Substitutions in an antibody Fv against an Rv0428c-like SH3 domain-containing protein

The target was the histone acetyltransferase Rv0428c-like SH3 domain-containing protein from Actinomycetes.

Target sequence: MRITGSDVGRRVSVRRVLEVGPEGRPVFGDVVGELLSWTDGRLAVRRRDGAVVEVDERALVAGKTVPPPPARRGRRRGAGGDG

Starting Fv, numbered sequentially along each chain: VH: QVQLVQSGAEVKKPGASVKVSCKASGYTFTNYIIHWVRQAPGQGLEWMGRINLIFNTIKYAPRLQDRVTMTRDTSTSTVYMELSSLRSEDTAVYYCAREFVFTGLDYWGQGTTVTVSS VL: DVVMTQSPLSLPVTLGQPASISCKSSQSLFDSNIGNLLHWFQQRPGQSPRRLIYKASNRSSGVPDRFSGSGSGTDFTLKISRVEAEDVGVYYCMQSKQATPTFGQGTRLEIK

Structure prediction before any mutation:
């Protein structure tokens, strides 16, 4: 299942080209996070660590919505929870 | 073998619309981007827009965005370009061309001549 | 829009001699991950364009090794080491760095 602009606000996993090597061989990387926007041919995805990764849609080769992480139950670890 | 086969030549009057088809074969249609590029007689190449078949998104050239529509039919591996409110300066050869991942336009259709005359 | 300026616009060449075509862009075409998003096309008389070079210097499959591309950033060059009769046509550069791709005006190569 591929993502669309209607998936803004959902958690997504996208695979994009990071670089294109000799003879056109691509190197891929994945980013997982909240799809913040998809406008003017560009996606913005906010990762769990808060970093926003911008992706040219021409670099995308796959994408899907993913479920939220499982809800945490029980006690918190340390002062702030799970790391 | 990759092929992009376009519909035949068209003669139109000013104010009409034209719809050109581009049928793809020899590759996985939904893994690529298809561009449209036109060339007026004796002139250079002008980019009109693209349809990203991976994610079903479209970008139009700003100069043409009010008059151009690009669509696709996945069941026939065909993309379409429709240009409305035709003028004599729209007389050109119209090409579709394929792109994969920043490598430029690697395969081109044979071109479709559109002549707009009164 | 990124303006692509080719020179010369007309290039008469003697068979067997080298040819060189310049393409300059109004903005850098370099992407730190992808490289230079500049591509070269050849259009022979009466034919569709065909890709010669992608990403400034990578020769497309089936393109003779007498064709080479070089350059980076804003200044790019297509070279033909020894021009042959089948090289007659118009050569275009195209940038794909920006969301709206743009072409140079074309360079018409003719045999003297």
């Amino acid at each position: 299942m591929r993502i669309t602009g209607s998936d803004v606000g959902r958690r997504v996993s996208v695979r994009r080209v990071l670089e294109v090597g000799p003879e056109g061989r691509p190197v891929f990387g994945d980013v997982v996070g909240e799809l913040l926007s998809w406008t003017d041919g560009r996606l913005a995805v906010r990762r769990r660590d808060g970093a926003v990764v911008e992706v040219d849609e021409r670099a995308l080769v796959a994408g899907k919505t993913v479920p939220p992480p499982p809800a945490r139950r029980g006690r918190r670890r340390g002062a702030g929870g799970d790391g | 073998q990759v092929q992009l086969v376009q519909s035949g030549a068209e003669v139109k009057k000013p104010g009409a619309s034209v719809k050109v088809s581009c049928k793809a074969s020899g590759y996985t249609f939904t893994n690529y981007i298809i561009h449209w590029v036109r060339q007026a007689p004796g002139q250079g190449l002008e980019w009109m827009g693209r349809i990203n078949l991976i994610f079903n998104t479209i970008k139009y050239a700003p100069r043409l965005q009010d008059r151009v529509t690009m669509t696709r039919d996945t069941s026939t591996s065909t993309v379409y370009m429709e240009l409305s409110s035709l003028r004599s300066e729209d007389t050109a050869v119209y090409y579709c061309a394929r792109e994969f991942v920043f490598t430029g336009l690697d395969y081109w259709g044979q071109g479709t001549t559109v002549t707009v005359s009164s | 829009d990124v303006v692509m300026t080719q020179s010369p616009l007309s290039l008469p060449v003697t068979l067997g001699q080298p040819a060189s075509i310049s393409c300059k862009s109004s903005q850098s075409l370099f992407d730190s991950n992808i490289g230079n998003l500049l591509h070269w096309f050849q259009q022979r008389p009466g034919q569709s364009p065909r890709r010669l070079i992608y990403k400034a210097s990578n020769r497309s499959s089936g393109v003779p090794d007498r064709f080479s591309g070089s350059g980076s950033g804003t200044d790019f060059t297509l070279k033909i080491s020894r021009v042959e009769a089948e090289d007659v046509g118009v050569y275009y550069c195209m940038q794909s760095k920006q969301a709206t791709p743009t072409f140079g005006q074309g360079t018409r190569l003719e045999i003297k």

All structures and effects on binding were predicted in silico, and none was measured.

In round 1, VH N52D/V101A with VL S96M was judged a loss for predicted binding relative to the starting design, which was the first baseline. Beforehand, VH N52 grazed target E57, VH V101 lay against target V17, and VL S96 made a backbone hydrogen bond to target R58. The variant could not be placed reliably on the target. Alanine offers less hydrophobic surface than valine, and an aspartate near target E57 may have been repelled, but neither effect was isolated.

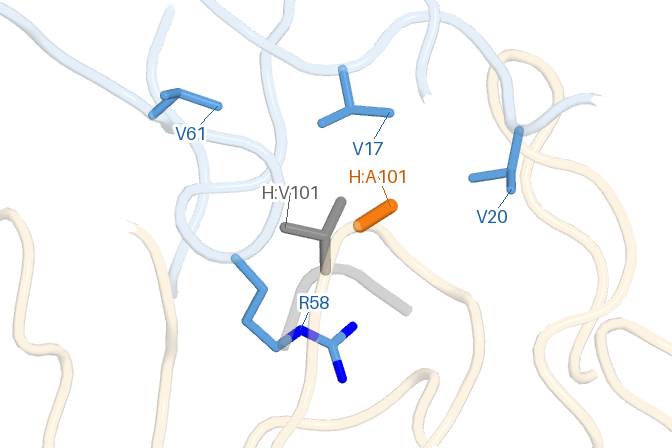
VH V101A with target V17, V20, R58 and V61, showing the old side chain in gray, the new one in orange and target residues in blue. Throughout, dashed lines are the polar contacts of just the one model drawn; some don't hold up in repeat predictions, and the text doesn't count them.

In round 2, VH F55Y/F102Y loosened the modelled grip on the target. VH F55 had rested against target R2, W38, L60 and A62, and VH F102 against target D56, R58 and A59. Each substitution added only a hydroxyl, yet no dependable binding mode emerged. Burying a hydroxyl without a partner is costly, which may have mattered at either site.

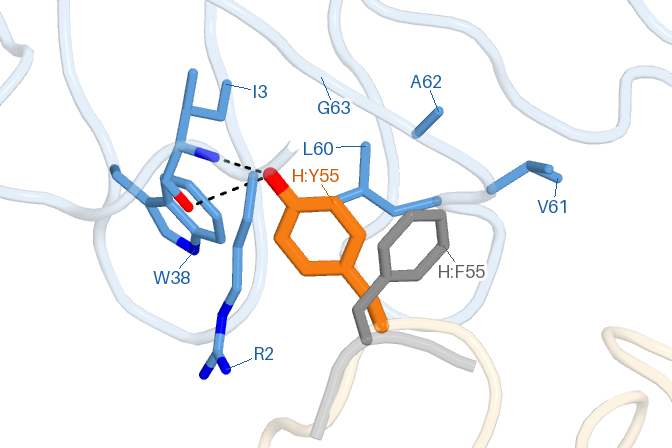
VH F55Y, with the old binder laid onto the new pose, beside target R2, W38, L60 and A62.

In round 3, the variant carrying VH N52R/F102N and VL N33I was predicted to perform worse than the baseline. VH N52 and VL N33 had only brushed target E57 and L18, respectively, whereas VH F102 had lain against target D56, R58 and A59. Removal of that ring was a plausible cause, although the new complex was too uncertain to interpret.

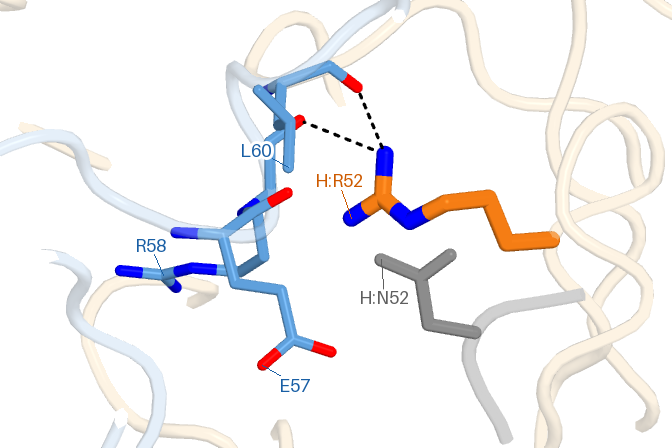
VH N52R with target E57, R58 and L60.

In round 4, VH T57L was likely a wash for computed binding. Threonine had both contacted and hydrogen-bonded to target E57. Leucine gave up the bond, kept the contact and also reached target W38, so the added nonpolar packing may have offset the polar loss. The substitution was not adopted in this round.

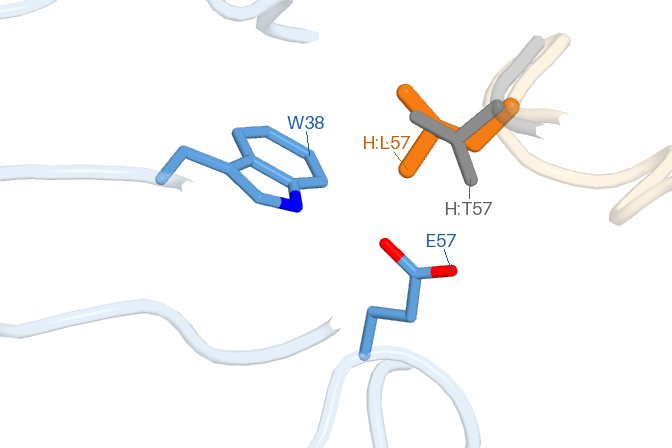
VH T57L with target W38 and E57.

In round 5, VH T30N/E99R was predicted to leave the Fv a poorer binder than the baseline. VH T30 had been in marginal contact with target R2, and VH E99 with target R58. The variant had no well-defined placement. Turning an acid into a base near target R58 could have caused repulsion, but this change was not tested alone.

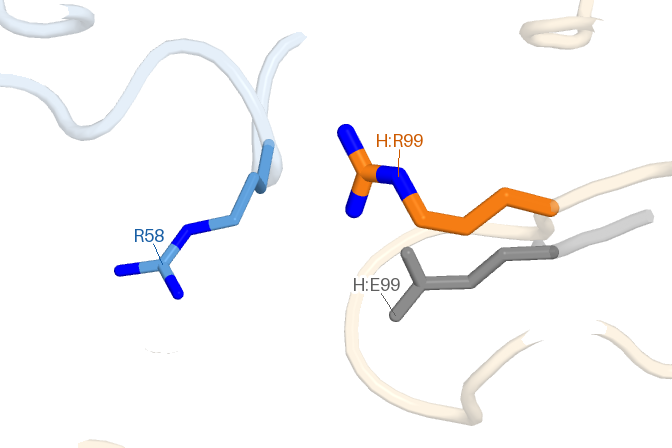
VH E99R with target R58.

In round 6, VH T30D did not appreciably alter the predicted association. Where threonine had skimmed target R2, aspartate made a backbone hydrogen bond to it, and VH R72 no longer lay close to that like-charged residue. These apparently favorable changes did not explain the neutral result, and the starting design remained the baseline.

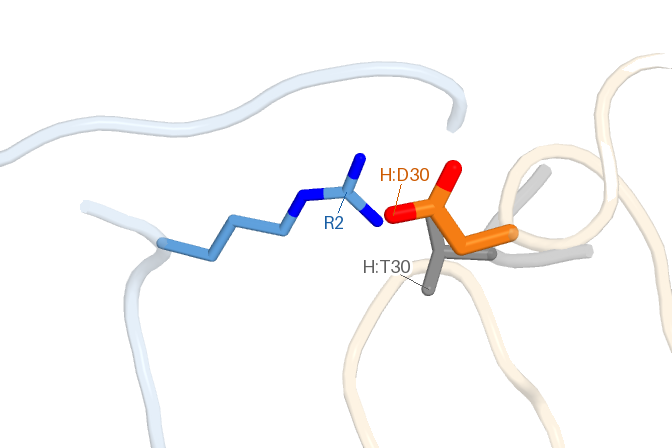
VH T30D with target R2.

In round 7, VH F102N counted as a loss for predicted binding. A small polar amide replaced the ring that had covered target D56, R58 and A59, and the Fv no longer docked convincingly. This single substitution isolated the position and suggested that it needed a large hydrophobic surface, even beside charged residues.

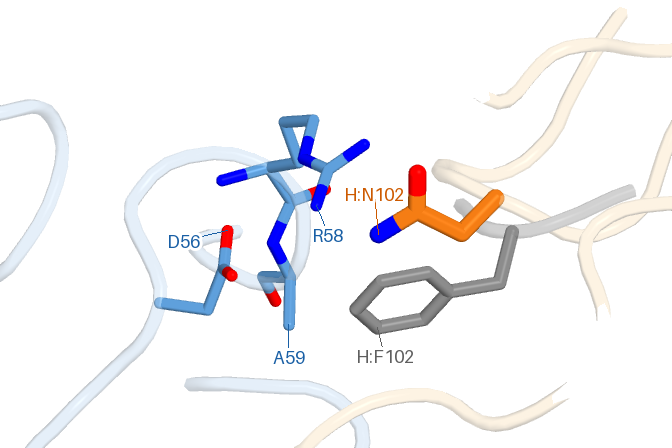
VH F102N with target D56, R58 and A59.

In round 8, VH E99R/F102L with VL K55L slackened the computed grip. The variant repeated the charge reversal near target R58, exchanged the VH F102 ring for a smaller branched side chain, and removed a lysine that had grazed target V20. Its contacts could not be assigned with confidence, and whether leucine alone would serve at VH 102 remained open.

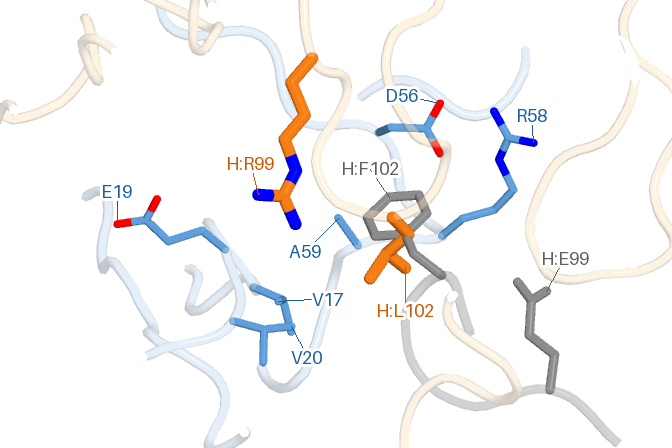
VH E99R/F102L with target V17, V20, D56, R58 and A59.

In round 9, the VH L53W variant was predicted to outperform the baseline. Leucine had lightly touched target R2, while tryptophan made no consistent target contact. Nearby, VH I54 traded its backbone hydrogen bond to target R2 for packing against it, and VH R72 was no longer close to that arginine. VL Y54 also gained a hydrogen bond to the backbone of target E23. The benefit was therefore probably indirect, perhaps through a shift in how the Fv sat. This variant became the baseline.

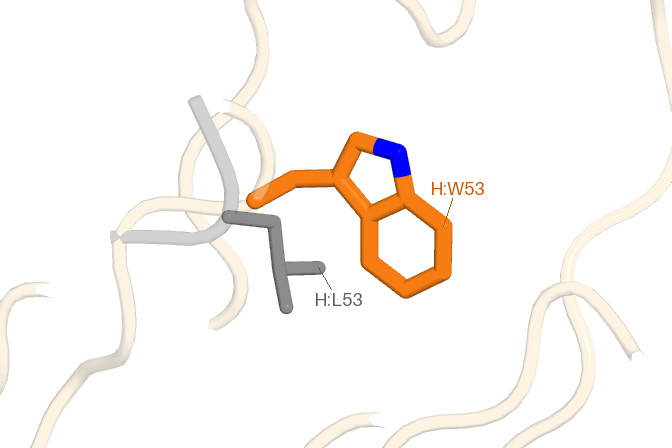
VH L53W, with no target residue near enough to be drawn.

In round 10, VL N33K likely made little difference to modelled binding. Asparagine had leaned on target E19, whereas lysine formed a backbone-to-backbone hydrogen bond with target V20, and VH N31 gained contact with target V61. The new bond made no direct use of the lysine's charge, and the exchange appeared roughly even. The substitution was set aside.

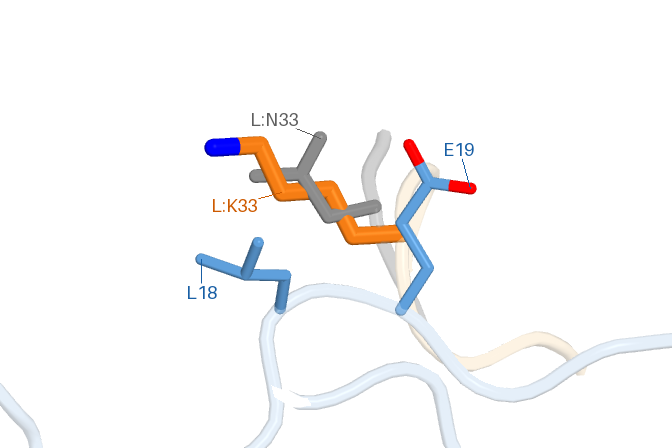
VL N33K with target L18 and E19.

In round 11, VH F102Q with VL Q98V was predicted to yield a poorer binder. In the baseline, VH F102 lay against target R58 and A59, and VL Q98 just reached target R58. No trustworthy complex was obtained. The result resembled that of asparagine at VH 102, although the VL substitution may have contributed.

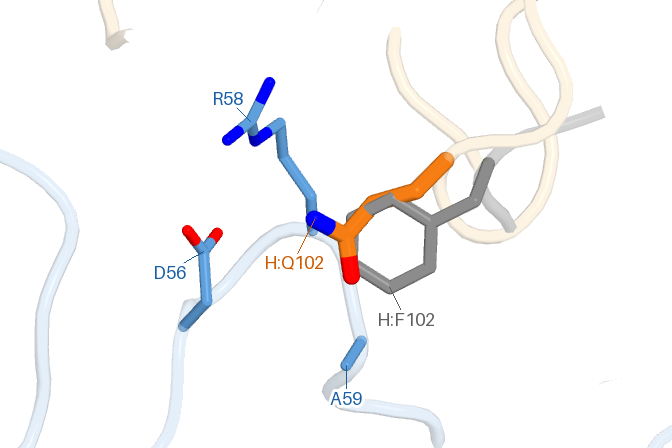
VH F102Q with target D56, R58 and A59.

In round 12, VH I54D/V101L weakened the computed association relative to the baseline. Aspartate replaced the isoleucine's packing against target R2 with a salt bridge and a backbone hydrogen bond, while leucine contacted target P26 instead of V17. VH R50 lost its packing with target R58, VL I34 lost that with target V20, and the bond from VL Y54 to target E23 disappeared. These scattered losses apparently outweighed the new charge pair.

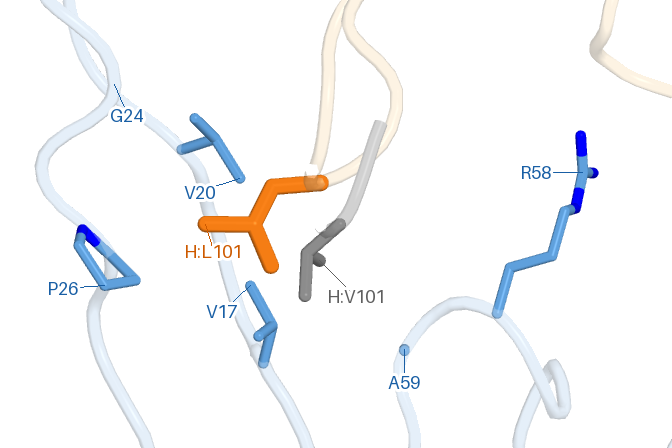
VH V101L with target V17, V20, P26, R58 and A59.

In round 13, VH I33T/T57L was judged a gain for predicted binding and was carried forward. VH I33 had pressed against target R58, whereas threonine had no persistent target contact. VH L57 kept the threonine's contacts with target W38 and E57 without the hydrogen bond, and VH F55 lost contact with target W38. The contacts alone did not account for the gain. Since VH T57L had been neutral in round 4, VH I33T or the pairing may have been responsible, although the baseline had changed in between.

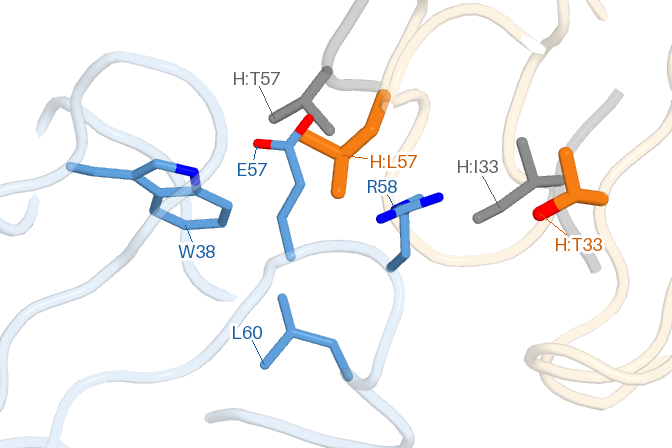
VH I33T/T57L with target W38, E57, R58 and L60.

In round 14, VH F100R/T103A loosened the predicted hold on the target. VH F100 had sat against target P26, and VH T103 had brushed target V20. Neither replacement kept a stable contact, and VL Y54 lost its packing with target G24. Aromatic rings pair well with proline, and a flexible, charged arginine was probably ill suited to this nonpolar patch, though the two substitutions were not separated.

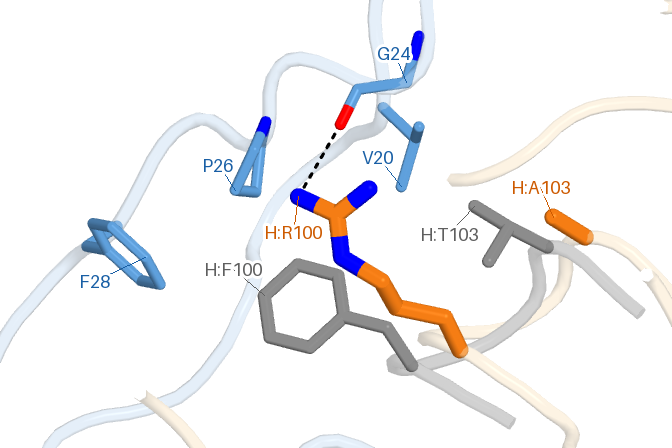
VH F100R/T103A with target V20, G24, P26 and F28.

In round 15, the variant with VH N52H/W53L and VL A99Q performed far better than the baseline in the predictions. VH N52 had lacked a steady contact, but histidine lay against target R58 and L60 and hydrogen-bonded to the backbone of the latter. VL A99 had scarcely reached target R58, but the longer glutamine contacted target G41 and R58 and hydrogen-bonded to target D56. VH 53, now leucine again, had no lasting contact before or after.

Elsewhere, VH R50 gained a salt bridge with target E57, and VH V101 gained contacts with target R58 and A59. Contacts were lost between VH F102 and target R58, VL I34 and target V20, and VL Y54 and target E23. The histidine and glutamine plausibly helped by combining packing with hydrogen bonds around target R58, but no single substitution could be credited. All three entered the baseline.

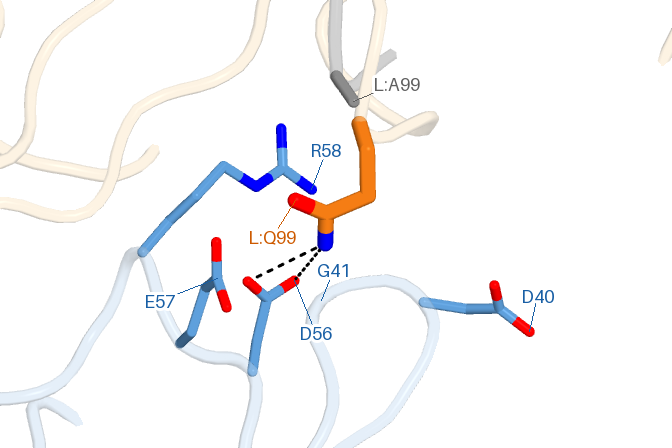
VL A99Q with target D40, G41, D56, E57 and R58.

In round 16, VH F55I/V101I was likely a large setback for modelled binding. VH F55 had spanned target R2, L60, V61 and A62, of which isoleucine retained only L60. VH I54 lost its packing and hydrogen bond with target R2, and VH H52 lost its packing with target L60. By contrast, VH I101 kept the valine's contacts with target V17, R58 and A59, and VH F102 regained target R58. This pattern pointed to removal of the broad VH F55 ring as the main cost, without proving it.

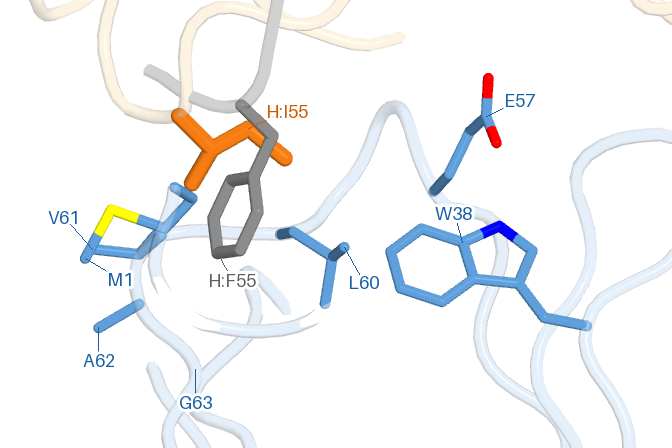
VH F55I with target W38, L60, V61 and A62.

In round 17, VL Y54H was predicted to leave binding essentially unchanged. This framework tyrosine had only glanced against target E23 and G24, and histidine made a similarly faint contact with target P22. The position appeared peripheral in this baseline, and tyrosine was kept.

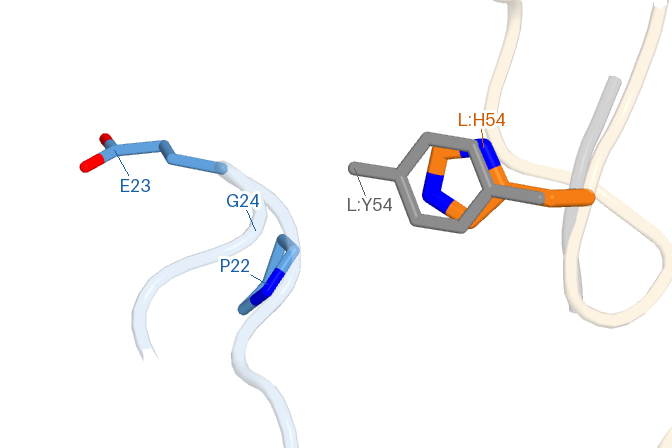
VL Y54H with target P22, E23 and G24.

In round 18, VH I54L/F100L did not noticeably change the computed association. VH L54 preserved the backbone hydrogen bond to target R2 and the packing with target R2 and V61. VH F100 had rested on target V20 and P26, whereas leucine only grazed target G24 and P26. Both sites seemed to tolerate another hydrophobic residue despite this reduced contact, and the baseline was retained.

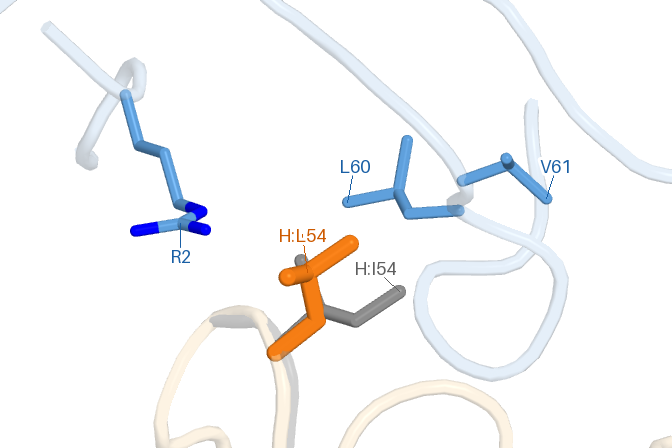
VH I54L with target R2, L60 and V61.

The best design overall was that of round 15, which differed from the start by VH I33T/N52H/T57L and VL A99Q. It was predicted to bind far better than the starting Fv, and its interface was modelled with confidence.

Final Fv: VH: QVQLVQSGAEVKKPGASVKVSCKASGYTFTNYTIHWVRQAPGQGLEWMGRIHLIFNLIKYAPRLQDRVTMTRDTSTSTVYMELSSLRSEDTAVYYCAREFVFTGLDYWGQGTTVTVSS VL: DVVMTQSPLSLPVTLGQPASISCKSSQSLFDSNIGNLLHWFQQRPGQSPRRLIYKASNRSSGVPDRFSGSGSGTDFTLKISRVEAEDVGVYYCMQSKQQTPTFGQGTRLEIK

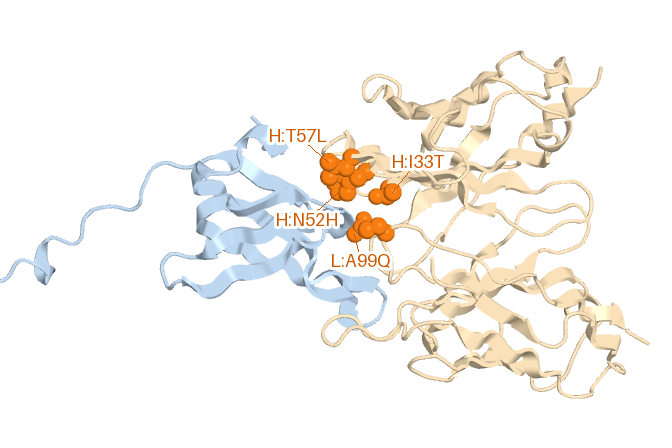
The final complex, with the target in pale blue, the Fv in pale orange and side chains that differ from the start as orange spheres.

Taken together, the predictions favored a binder that enclosed target R58 and its neighbors from D56 to L60. Side chains able both to pack and to hydrogen-bond suited this region, as with VH H52 and VL Q99. They were supported by backbone hydrogen bonds from VL S96, K97 and Q98 to target R58 and by the salt bridge from VH R50 to target E57. The smaller threonine at VH 33 was favored together with leucine at VH 57, which lay against target W38 and E57.

Around this center, the predictions favored hydrophobic side chains: phenylalanine at VH 55 against target R2 and L60 to A62, valine at VH 101 against target V17, R58 and A59, phenylalanine at VH 102 against target V17, V20 and A59, and nonpolar residues at VH 54 and 100. The clearest change to avoid was a small polar residue at VH 102. Other replacements of VH F55, V101 or F102, charged residues at VH 52, aspartate at VH 54 and arginine at VH 99 or 100 also accompanied weaker predicted binding, although each was tested only in combination.